# Meeting a strand and two helices on Sec24B: a worked design tutorial

How does a small protein hold a surface that is part backbone and part grease? The target is Sec24B, a protein transport protein of the COPII coat, which helps load cargo into vesicles. The site has a strand, P10 to D18, whose backbone can hydrogen-bond with a partner strand. Beside it lie two helices, one showing Y28, V31 and F32, the other L123, L127, Y131 and V134, with the positive charge of K138 near its end. A binder must satisfy the strand's polar backbone and also cover the oily side chains around it.

Every structure and every outcome here is computed; nothing has been measured in a laboratory.

Target sequence, Sec24B: MNFEVRPPQPSCYLFALDVSRAAVESGYLRVFCDTLLDELDRLPGDSRTQIGFITFDDSVHFYDLSEGLTQPRMMVVGDVDDVFPPSPDGLLVNLNESRDLVQDLLTQLPEWFAGNHNTRSCLGAALQAAYKLVVGVKEE

The starting binder, a minibinder of 78 residues, is the first parent sequence: MNINIPILQIVKSEEEAERDAEYAKEHWLKLYIENGDDDFELESSVVETENGYLIQIYLISKDDDPDAKPLDVASFLR

Predicted structure:
């Protein structure tokens, strides 16, 4: 019988970011995105690390980061009472394989939502979205 | 898999942030029961930043490595 130390498991990072008018006006989104851009290579994990993004205001937004896209693709879910991931693929991706798309998204998010006038921030829907996305990945 | 799901919301007052964080935890319990899932726990915190009060909600997988730590997203804002 050999005794093996359990190897470290791969990491999954799913960021859900408030982009309502109040959140954008606070300036936090630019600080967060700039800092994560600088820290991307130092996130705890390894070559198996997965990453994904959700933003939310009065709706929930998922980001398709499939390697092969030339830029990130936003997918909007307006029915916040029963949110589900709008695609089976591309919403959680290997960070190393989609690094350019992740960097593009983080660079563009503060600008995409600059001046956003939506005042609601649907935290419960964001929780549901994040949960359903991660459960789907764990099952695969 | 070590699951890091920081959910970030900014509010203007500490009292509102604490109330909203507590309310979100209650909603997670309802969602968890409805889905029959016991693989996750929810932690929340409220942190004062230059940009207001940050509500951080983490879904923590029970399958994470025992010494894995959630990503400290509040440090990104300070």
């Amino acid at each position: 019988m050999n005794f093996e130390v359990r190897p470290p498991q791969p990491s999954c990072y799913l960021f859900a970011l408030d982009v309502s008018r109040a959140a954008v006006e606070s300036g936090y989104l630019r600080v967060f995105c700039d800092t994560l851009l600088d820290e991307l290579d130092r996130l705890p994990g390894d070559s198996r690390t997965q990453i994904g993004f959700i933003t939310f205001d009065d709706s929930v937004h998922f980001y398709d980061l499939s390697e092969g896209l030339t830029q990130p693709r936003m997918m909007v879910v307006g029915d916040v009472d029963d949110v589900f991931p709008p695609s089976p693929d591309g919403l959680l991706v290997n960070l190393n394989e989609s690094r350019d798309l992740v960097q593009d998204l983080l660079t563009q998010l503060p600008e995409w939502f600059a001046g956003n006038h939506n005042t609601r921030s649907c935290l419960g829907a964001a929780l549901q979205a994040a949960y359903k996305l991660v459960v789907g990945v764990k099952e695969e | 898999m070590n699951i890091n799901i920081p959910i970030l919301q900014i509010v203007k007052s500490e009292e509102e942030a604490e109330r909203d964080a507590e309310y979100a935890k209650e909603h997670w319990l309802k969602l968890y029961i409805e889905n029959g899932d016991d693989d996750f726990e929810l932690e929340s915190s409220v942190v004062e930043t230059e940009n207001g009060y940050l509500i951080q909600i983490y879904l923590i997988s029970k399958d994470d490595d025992p010494d894995a730590k959630p990503l400290d997203v509040a440090s990104f804002l300070r």

Its first strand pairs with the target strand, its helix 1 and later strands face L123 to K138, and its helix 2 sits against F32. Each variant below is compared with the parent sequence of the moment, which changes only when a variant replaces it.

## 1. P6I

Q: Binder residue P6 sits mid-strand, resting on the target's F15 and sharing backbone hydrogen bonds with A16. What does the P6I swap do?

A: It is predicted to leave the complex about as stable as before, so the parent sequence stays. I6 still covers the target's F15 and adds backbone pairing with L14. Isoleucine, unlike proline, has a backbone NH to offer, which may explain the extra pairing. Small losses elsewhere, including the side-chain hydrogen bond from the binder's N2 to the target's Q9 backbone, could offset it.

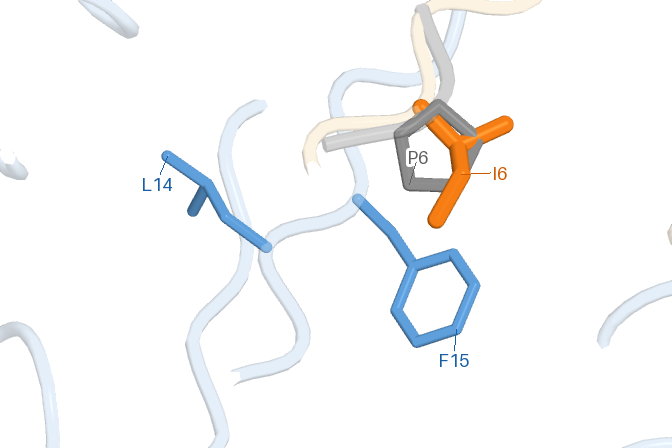
Close-up of P6I, with the old side chain in gray, the new one in orange and the target's L14 and F15 in blue. Throughout, dashed lines are the polar contacts of just the one model drawn; the text goes by what most predictions agree on, which may be fewer bonds.

## 2. M1W and D65N

Q: Binder residue M1, in the leading loop, touches the target's P10, C12 and V137. D65, in a later loop, forms a salt bridge with the target's R6 and hydrogen bonds with Q9. What happens when M1W and D65N arrive together?

A: The pair is predicted to destabilize the complex, and the parent sequence stays. W1 reaches more of the target, adding S11 and Q50, but N65 keeps only a faint touch on R6. Asparagine has no charge, so the salt bridge cannot survive, a likely part of the cost. The two swaps are not separated here.

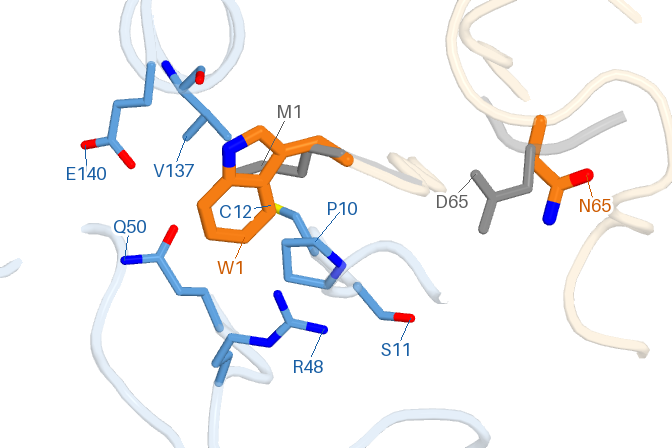
Close-up of M1W and D65N, with the target's P10, S11, C12, R48, Q50, V137 and E140.

## 3. L71P

Q: Binder residue L71 is a loop leucine lying against the target's Y13, F15 and L43. How does the complex respond to L71P?

A: This variant is predicted to destabilize the complex, so the parent sequence is kept. P71 still meets the target's Y13 but lets go of F15 and L43. The likely reason is lost greasy contact, since proline's compact ring covers less than leucine's side chain.

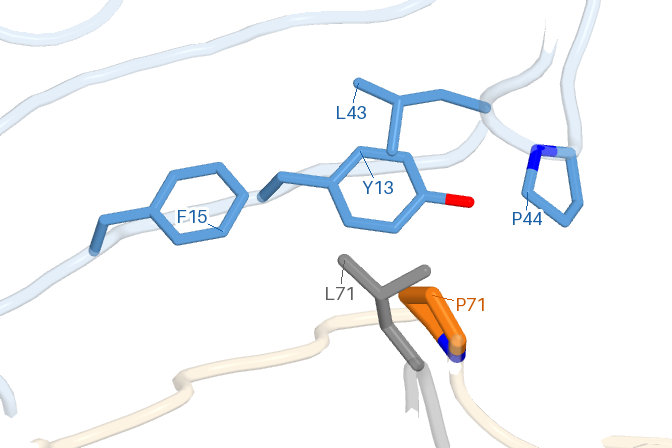
Close-up of L71P, with the target's Y13, F15, L43 and P44.

## 4. N4Q and Q9E

Q: Both residues lie on the binder's first strand. N4 pairs through its backbone with the target's C12 and L14 and rests on Y13; Q9 touches D18 and L123 and hydrogen-bonds to S121. What do N4Q and Q9E do together?

A: No clear shift in stability is predicted, and the parent sequence remains. Q4 keeps all of N4's contacts. E9 keeps the hydrogen bond to the target's S121 but loses L123 and places a negative charge near D18, also negative. That repulsion would be expected to hurt, yet no net penalty shows, and the contacts don't say why.

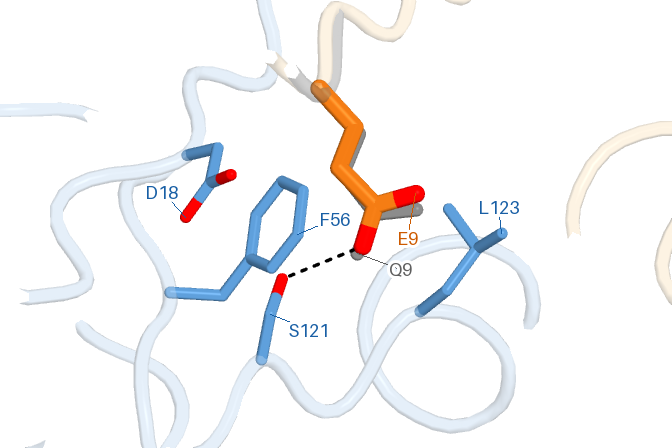
Close-up of Q9E, with the target's D18, F56, S121 and L123.

## 5. F76N

Q: Binder residue F76, on helix 2, lies against the target's F32, T35 and L36, and its backbone hydrogen-bonds to T35. What follows from F76N?

A: The swap is predicted to destabilize the complex, and the parent sequence stands. N76 touches only the target's T35. Asparagine is smaller and polar, so it is probably a poor cover for the oily F32 and L36.

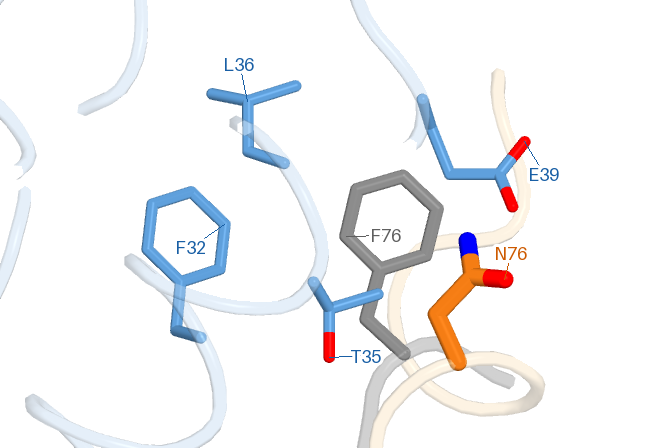
Close-up of F76N, with the target's F32, T35, L36 and E39.

## 6. L59F

Q: Binder residue L59, on strand 3, packs against the target's L127 and Y131. Is there room here for the larger ring of L59F?

A: Stability is predicted to stay about level, so the parent sequence carries on. F59 meets the same two target residues. Both side chains are hydrophobic, which probably lets one stand in for the other.

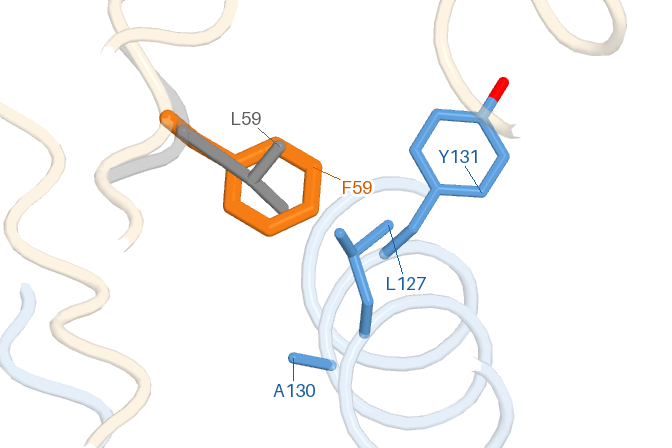
Close-up of L59F, with the target's L127, A130 and Y131.

## 7. W28F and A68I

Q: Binder residue W28, on helix 1, lies against the target's Y131. A68, in a loop, has no steady contact with the target. What do W28F and A68I do as a pair?

A: The pair is predicted neither to stabilize nor to destabilize the complex noticeably, and the parent sequence is retained. F28 loses Y131 and only grazes the target's L127, while I68 still has no steady partner. Phenylalanine is smaller than tryptophan, which may account for the weaker contact, but not for the lack of a penalty.

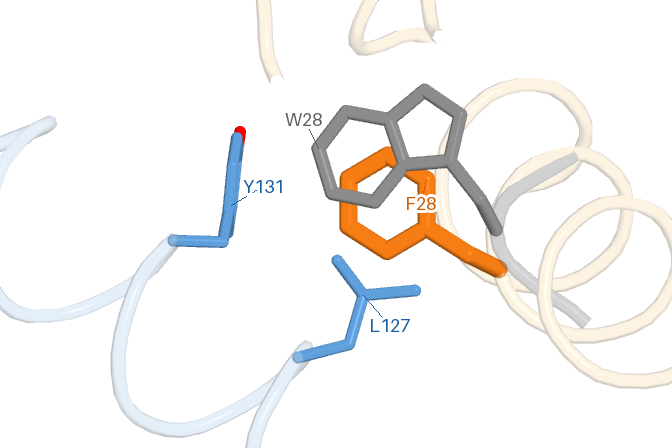
Close-up of W28F, with the target's L127 and Y131.

## 8. H27D and L77F

Q: Binder residue H27, on helix 1, has no steady target contact. L77, on helix 2, packs against the target's Y28, V31 and F32. What do H27D and L77F bring?

A: Together they are predicted to stabilize the complex, and this variant becomes the new parent sequence. F77 holds the same three target residues, and D27 just brushes G124. An aromatic ring suits a pocket lined by Y28 and F32, a plausible source of the gain, but the swaps were not tested apart.

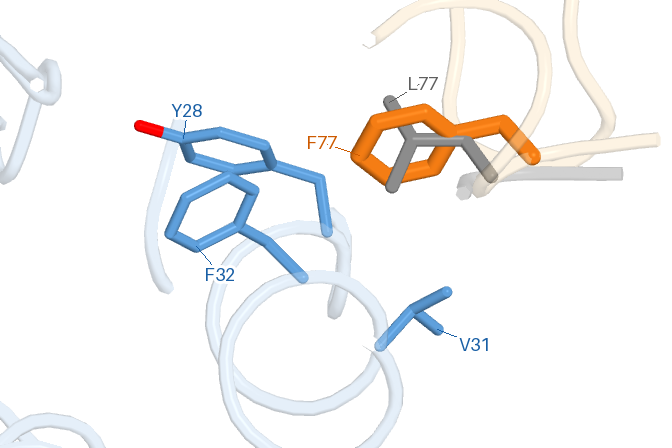
Close-up of L77F, with the target's Y28, V31 and F32.

## 9. D20N, W28F and Y32Q

Q: All three residues sit on the binder's helix 1. In the new parent sequence, D20 grazes the target's L123, W28 packs on L127 and Y131, and Y32 has no steady contact. What does the trio do?

A: The trio is predicted to stabilize the complex, so it is carried forward as the parent sequence. F28 keeps both the target's L127 and Y131, N20 still grazes L123, and Q32 gains no partner. The contacts hardly change, so they do not explain the gain, nor show which swap earns it.

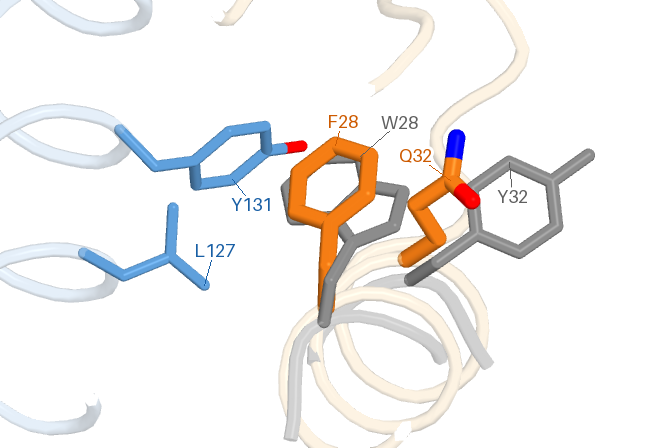
Close-up of W28F and Y32Q, with the target's L127 and Y131.

## 10. T49I

Q: Binder residue T49, on strand 2, has no steady contact with the target. Does the more hydrophobic T49I change matters?

A: Predicted stability is essentially unchanged, and the parent sequence stays. I49 reaches the target's S26 and Y28 only faintly, while the neighboring binder residues I10 and N51 each give up a contact in that same area. The small gain and small losses may simply cancel.

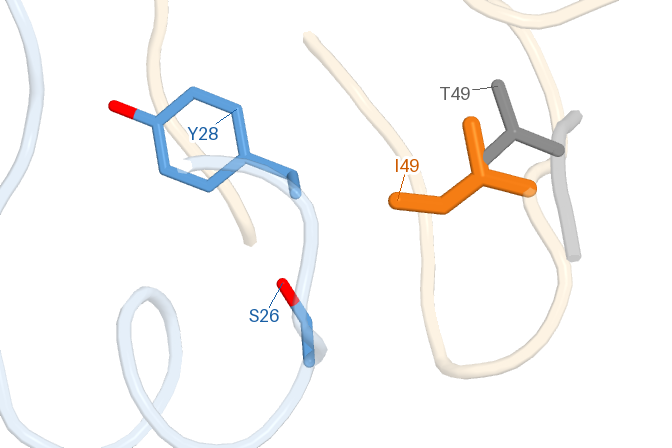
Close-up of T49I, with the target's S26 and Y28.

## 11. P6I, in the newer parent

Q: The parent sequence now carries H27D, L77F, D20N, W28F and Y32Q, but still has P6 against the target's F15 and paired with A16. What does P6I do in this setting?

A: Here the swap is predicted to stabilize the complex, and the variant becomes the parent sequence. As before, I6 rests on the target's F15 and pairs with both L14 and A16. The added backbone pairing is a reasonable explanation, though the same contacts brought no clear gain in the first parent, so the setting seems to matter.

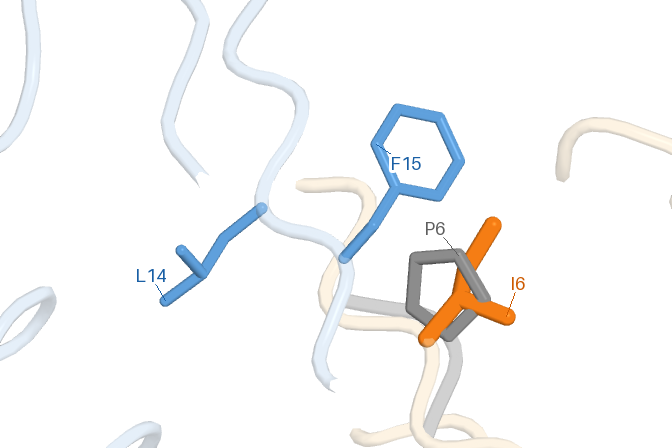
Close-up of P6I in the newer parent, with the target's L14 and F15.

## 12. N2R, L8Y and L54H

Q: On the binder's first strand, N2 hydrogen-bonds through its side chain to the target's Q9 backbone, and L8 packs on L17, Y28 and F32. L54, on strand 3, grazes Y28. What does changing all three do?

A: The variant is predicted to destabilize the complex severely, and the parent sequence is kept. Y8 holds on to the target's Y28 but loses L17 and F32. R2 loses its bond to Q9 and touches S11 instead, while H54 still only grazes Y28. Tyrosine's bulk and polar hydroxyl may fit this greasy spot poorly, but the blame cannot be divided.

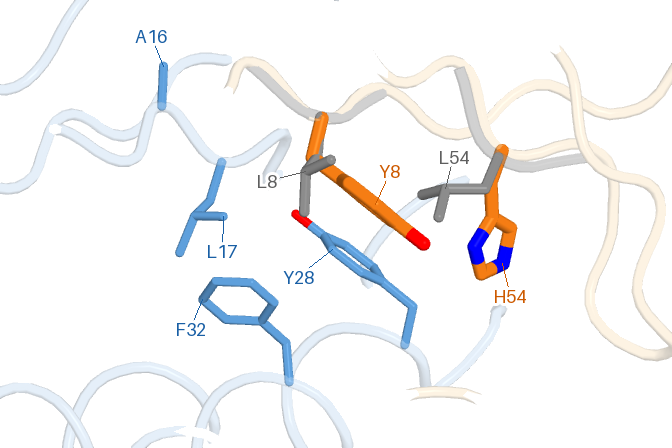
Close-up of L8Y and L54H, with the target's A16, L17, Y28 and F32.

## 13. I7V

Q: Binder residue I7, on the first strand, packs against the target's A16, F56 and L127. What does the slightly shorter I7V do?

A: It is predicted to make no real difference, so the parent sequence remains. V7 keeps the target's A16 and F56 but no longer reaches L127, as fits a side chain one carbon smaller. The hydrophobic character is preserved, which may be why the loss is tolerated.

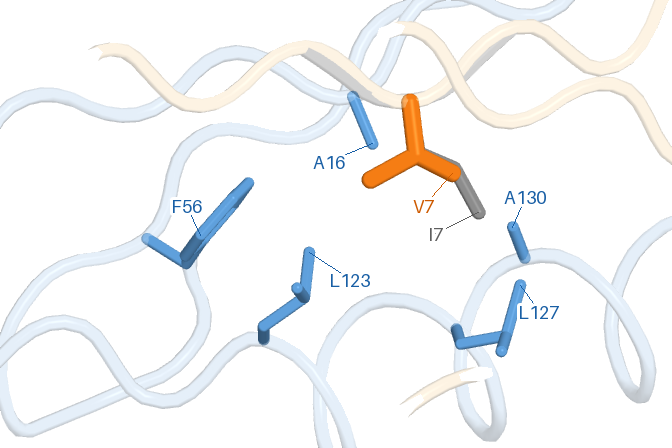
Close-up of I7V, with the target's A16, F56, L123, L127 and A130.

## 14. I7Y and L8F

Q: These neighbors on the binder's first strand face different parts of the target: I7 meets A16, F56 and L127, while L8 meets L17, Y28 and F32. What happens when both become aromatic, as I7Y and L8F?

A: The complex is predicted to be strongly destabilized, and the parent sequence stays. F8 keeps its old contacts, but Y7 swaps the target's F56 and L127 for L123 and A126. Nearby, the binder's I10 loses its backbone hydrogen bond to D18. A large ring at position 7 probably disturbs the fit, though the pair is not separated.

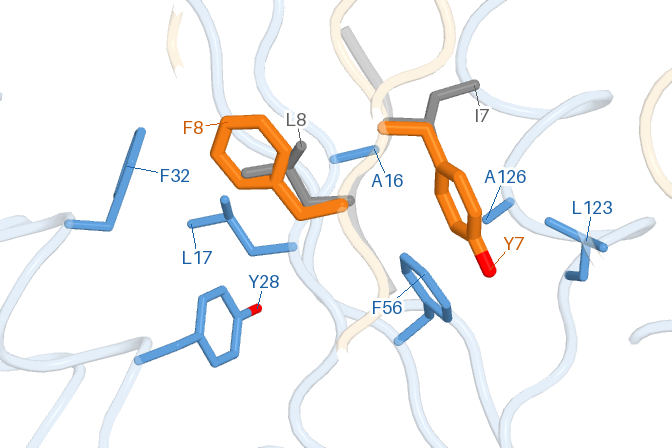
Close-up of I7Y and L8F, with the target's A16, L17, Y28, F32, F56, L123 and A126.

## 15. M1H, L42W and L59V

Q: Binder residue M1 packs on the target's C12 and hydrogen-bonds to Q9 through its backbone. On strands 2 and 3, L42 packs on L127, and L59 on L127 and Y131. What does this triple swap do?

A: It is predicted to destabilize the complex, and the parent sequence holds. H1 loses the bond to the target's Q9 and moves to P10 and V137; W42 keeps L127; V59 barely reaches it. Valine's shorter side chain could explain that last loss, but the three effects remain tangled.

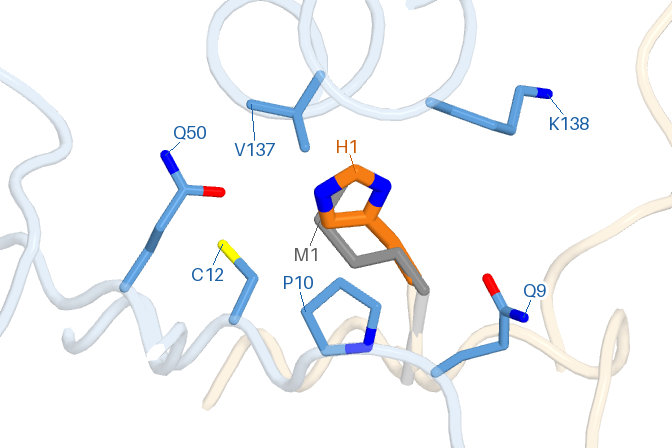
Close-up of M1H, with the target's Q9, P10, C12, Q50, V137 and K138.

## 16. L42V and L71K

Q: Binder residue L42 packs on the target's L127, and L71 on Y13, F15 and L43. What do L42V and L71K do together?

A: The complex is predicted to be destabilized, so the parent sequence stays. V42 has no steady target contact, and K71 keeps only Y13. A charged lysine is an unlikely match for F15 and L43, though L42V may share the cost.

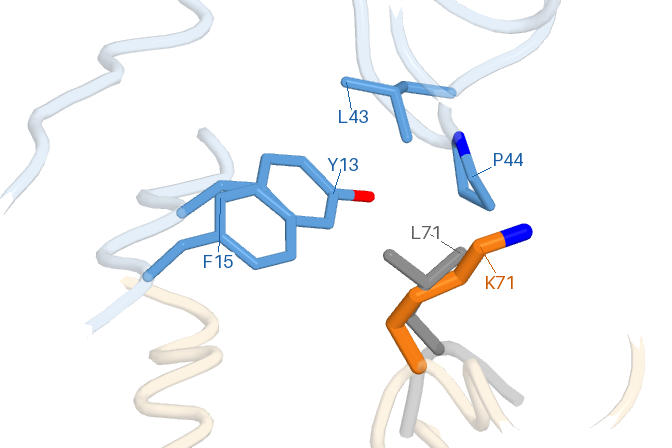
Close-up of L71K, with the target's Y13, F15, L43 and P44.

## 17. I3F

Q: Binder residue I3, on the first strand, packs on the target's V134 and K138. What does the larger I3F do?

A: Predicted stability stays about where it was, and the parent sequence is unchanged. F3 keeps both contacts and adds the target's C12, but the binder's I7 loses L127 and S61 loses its hydrogen bond to K138. Local gain and nearby loss may balance.

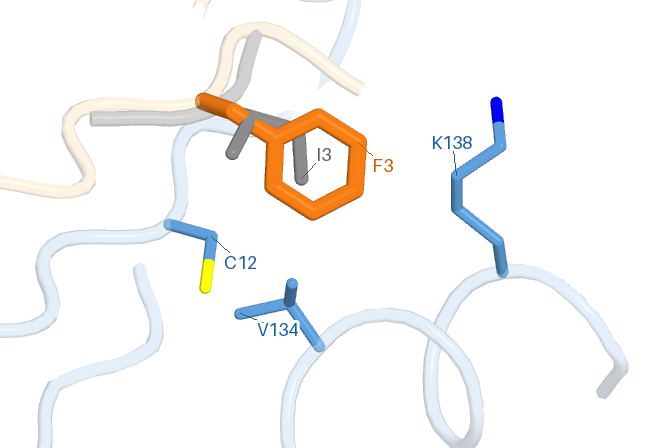
Close-up of I3F, with the target's C12, V134 and K138.

## The design that stands

The best design is the parent sequence set by the second P6I variant. It differs from the start by P6I, D20N, H27D, W28F, Y32Q and L77F, and is predicted to be far more stable in complex than the starting binder.

Final design: MNINIIILQIVKSEEEAERNAEYAKEDFLKLQIENGDDDFELESSVVETENGYLIQIYLISKDDDPDAKPLDVASFFR

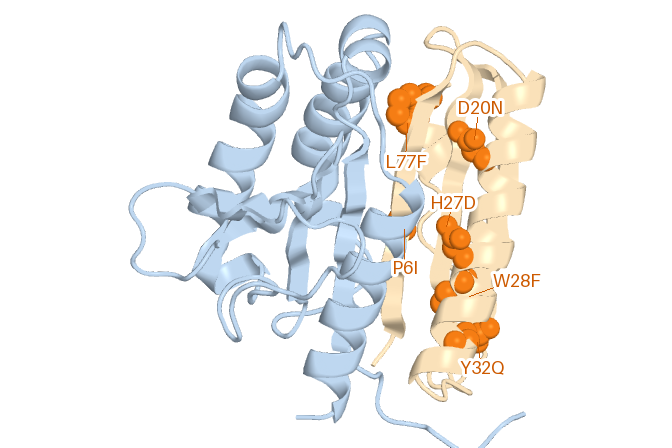
The whole final complex, with the target in pale blue, the binder in pale orange, and the side chains that differ from the start as orange spheres.

## What this target wants from a binder

The predictions favor a binder strand that pairs with the target's P10 to D18. At position 6, isoleucine keeps the cover on F15 and adds pairing with L14, at no clear cost in one parent and with a gain in another. At position 7, a mid-sized aliphatic side chain suits A16 and F56: valine does as well as isoleucine, while tyrosine appears only in a badly failing pair. At position 8, leucine is the safe choice, since both aromatic replacements sit in strongly destabilized variants, though never alone.

Around the strand, the predictions favor hydrophobic side chains. F76 should stay aromatic against the target's F32 and L36, because asparagine alone is costly. Phenylalanine at 77 is promising beside Y28, V31 and F32, though it was tested only with H27D. Leucine at 71 should stay: proline alone hurts, and lysine fails in a pair. Facing L127 and Y131, position 59 accepts leucine or phenylalanine, and position 28 does not need tryptophan. Leucine at 42 is best left alone, as both replacements fall in losing combinations.

At the polar edge, D39 and D63 offer negative charge to the target's K138, and D65 bonds with Q9; the one variant that neutralizes D65 does worse, but it also changes M1. The things to avoid are polar or shortened side chains over the greasy patches, and bulky rings at positions 7 and 8 of the pairing strand.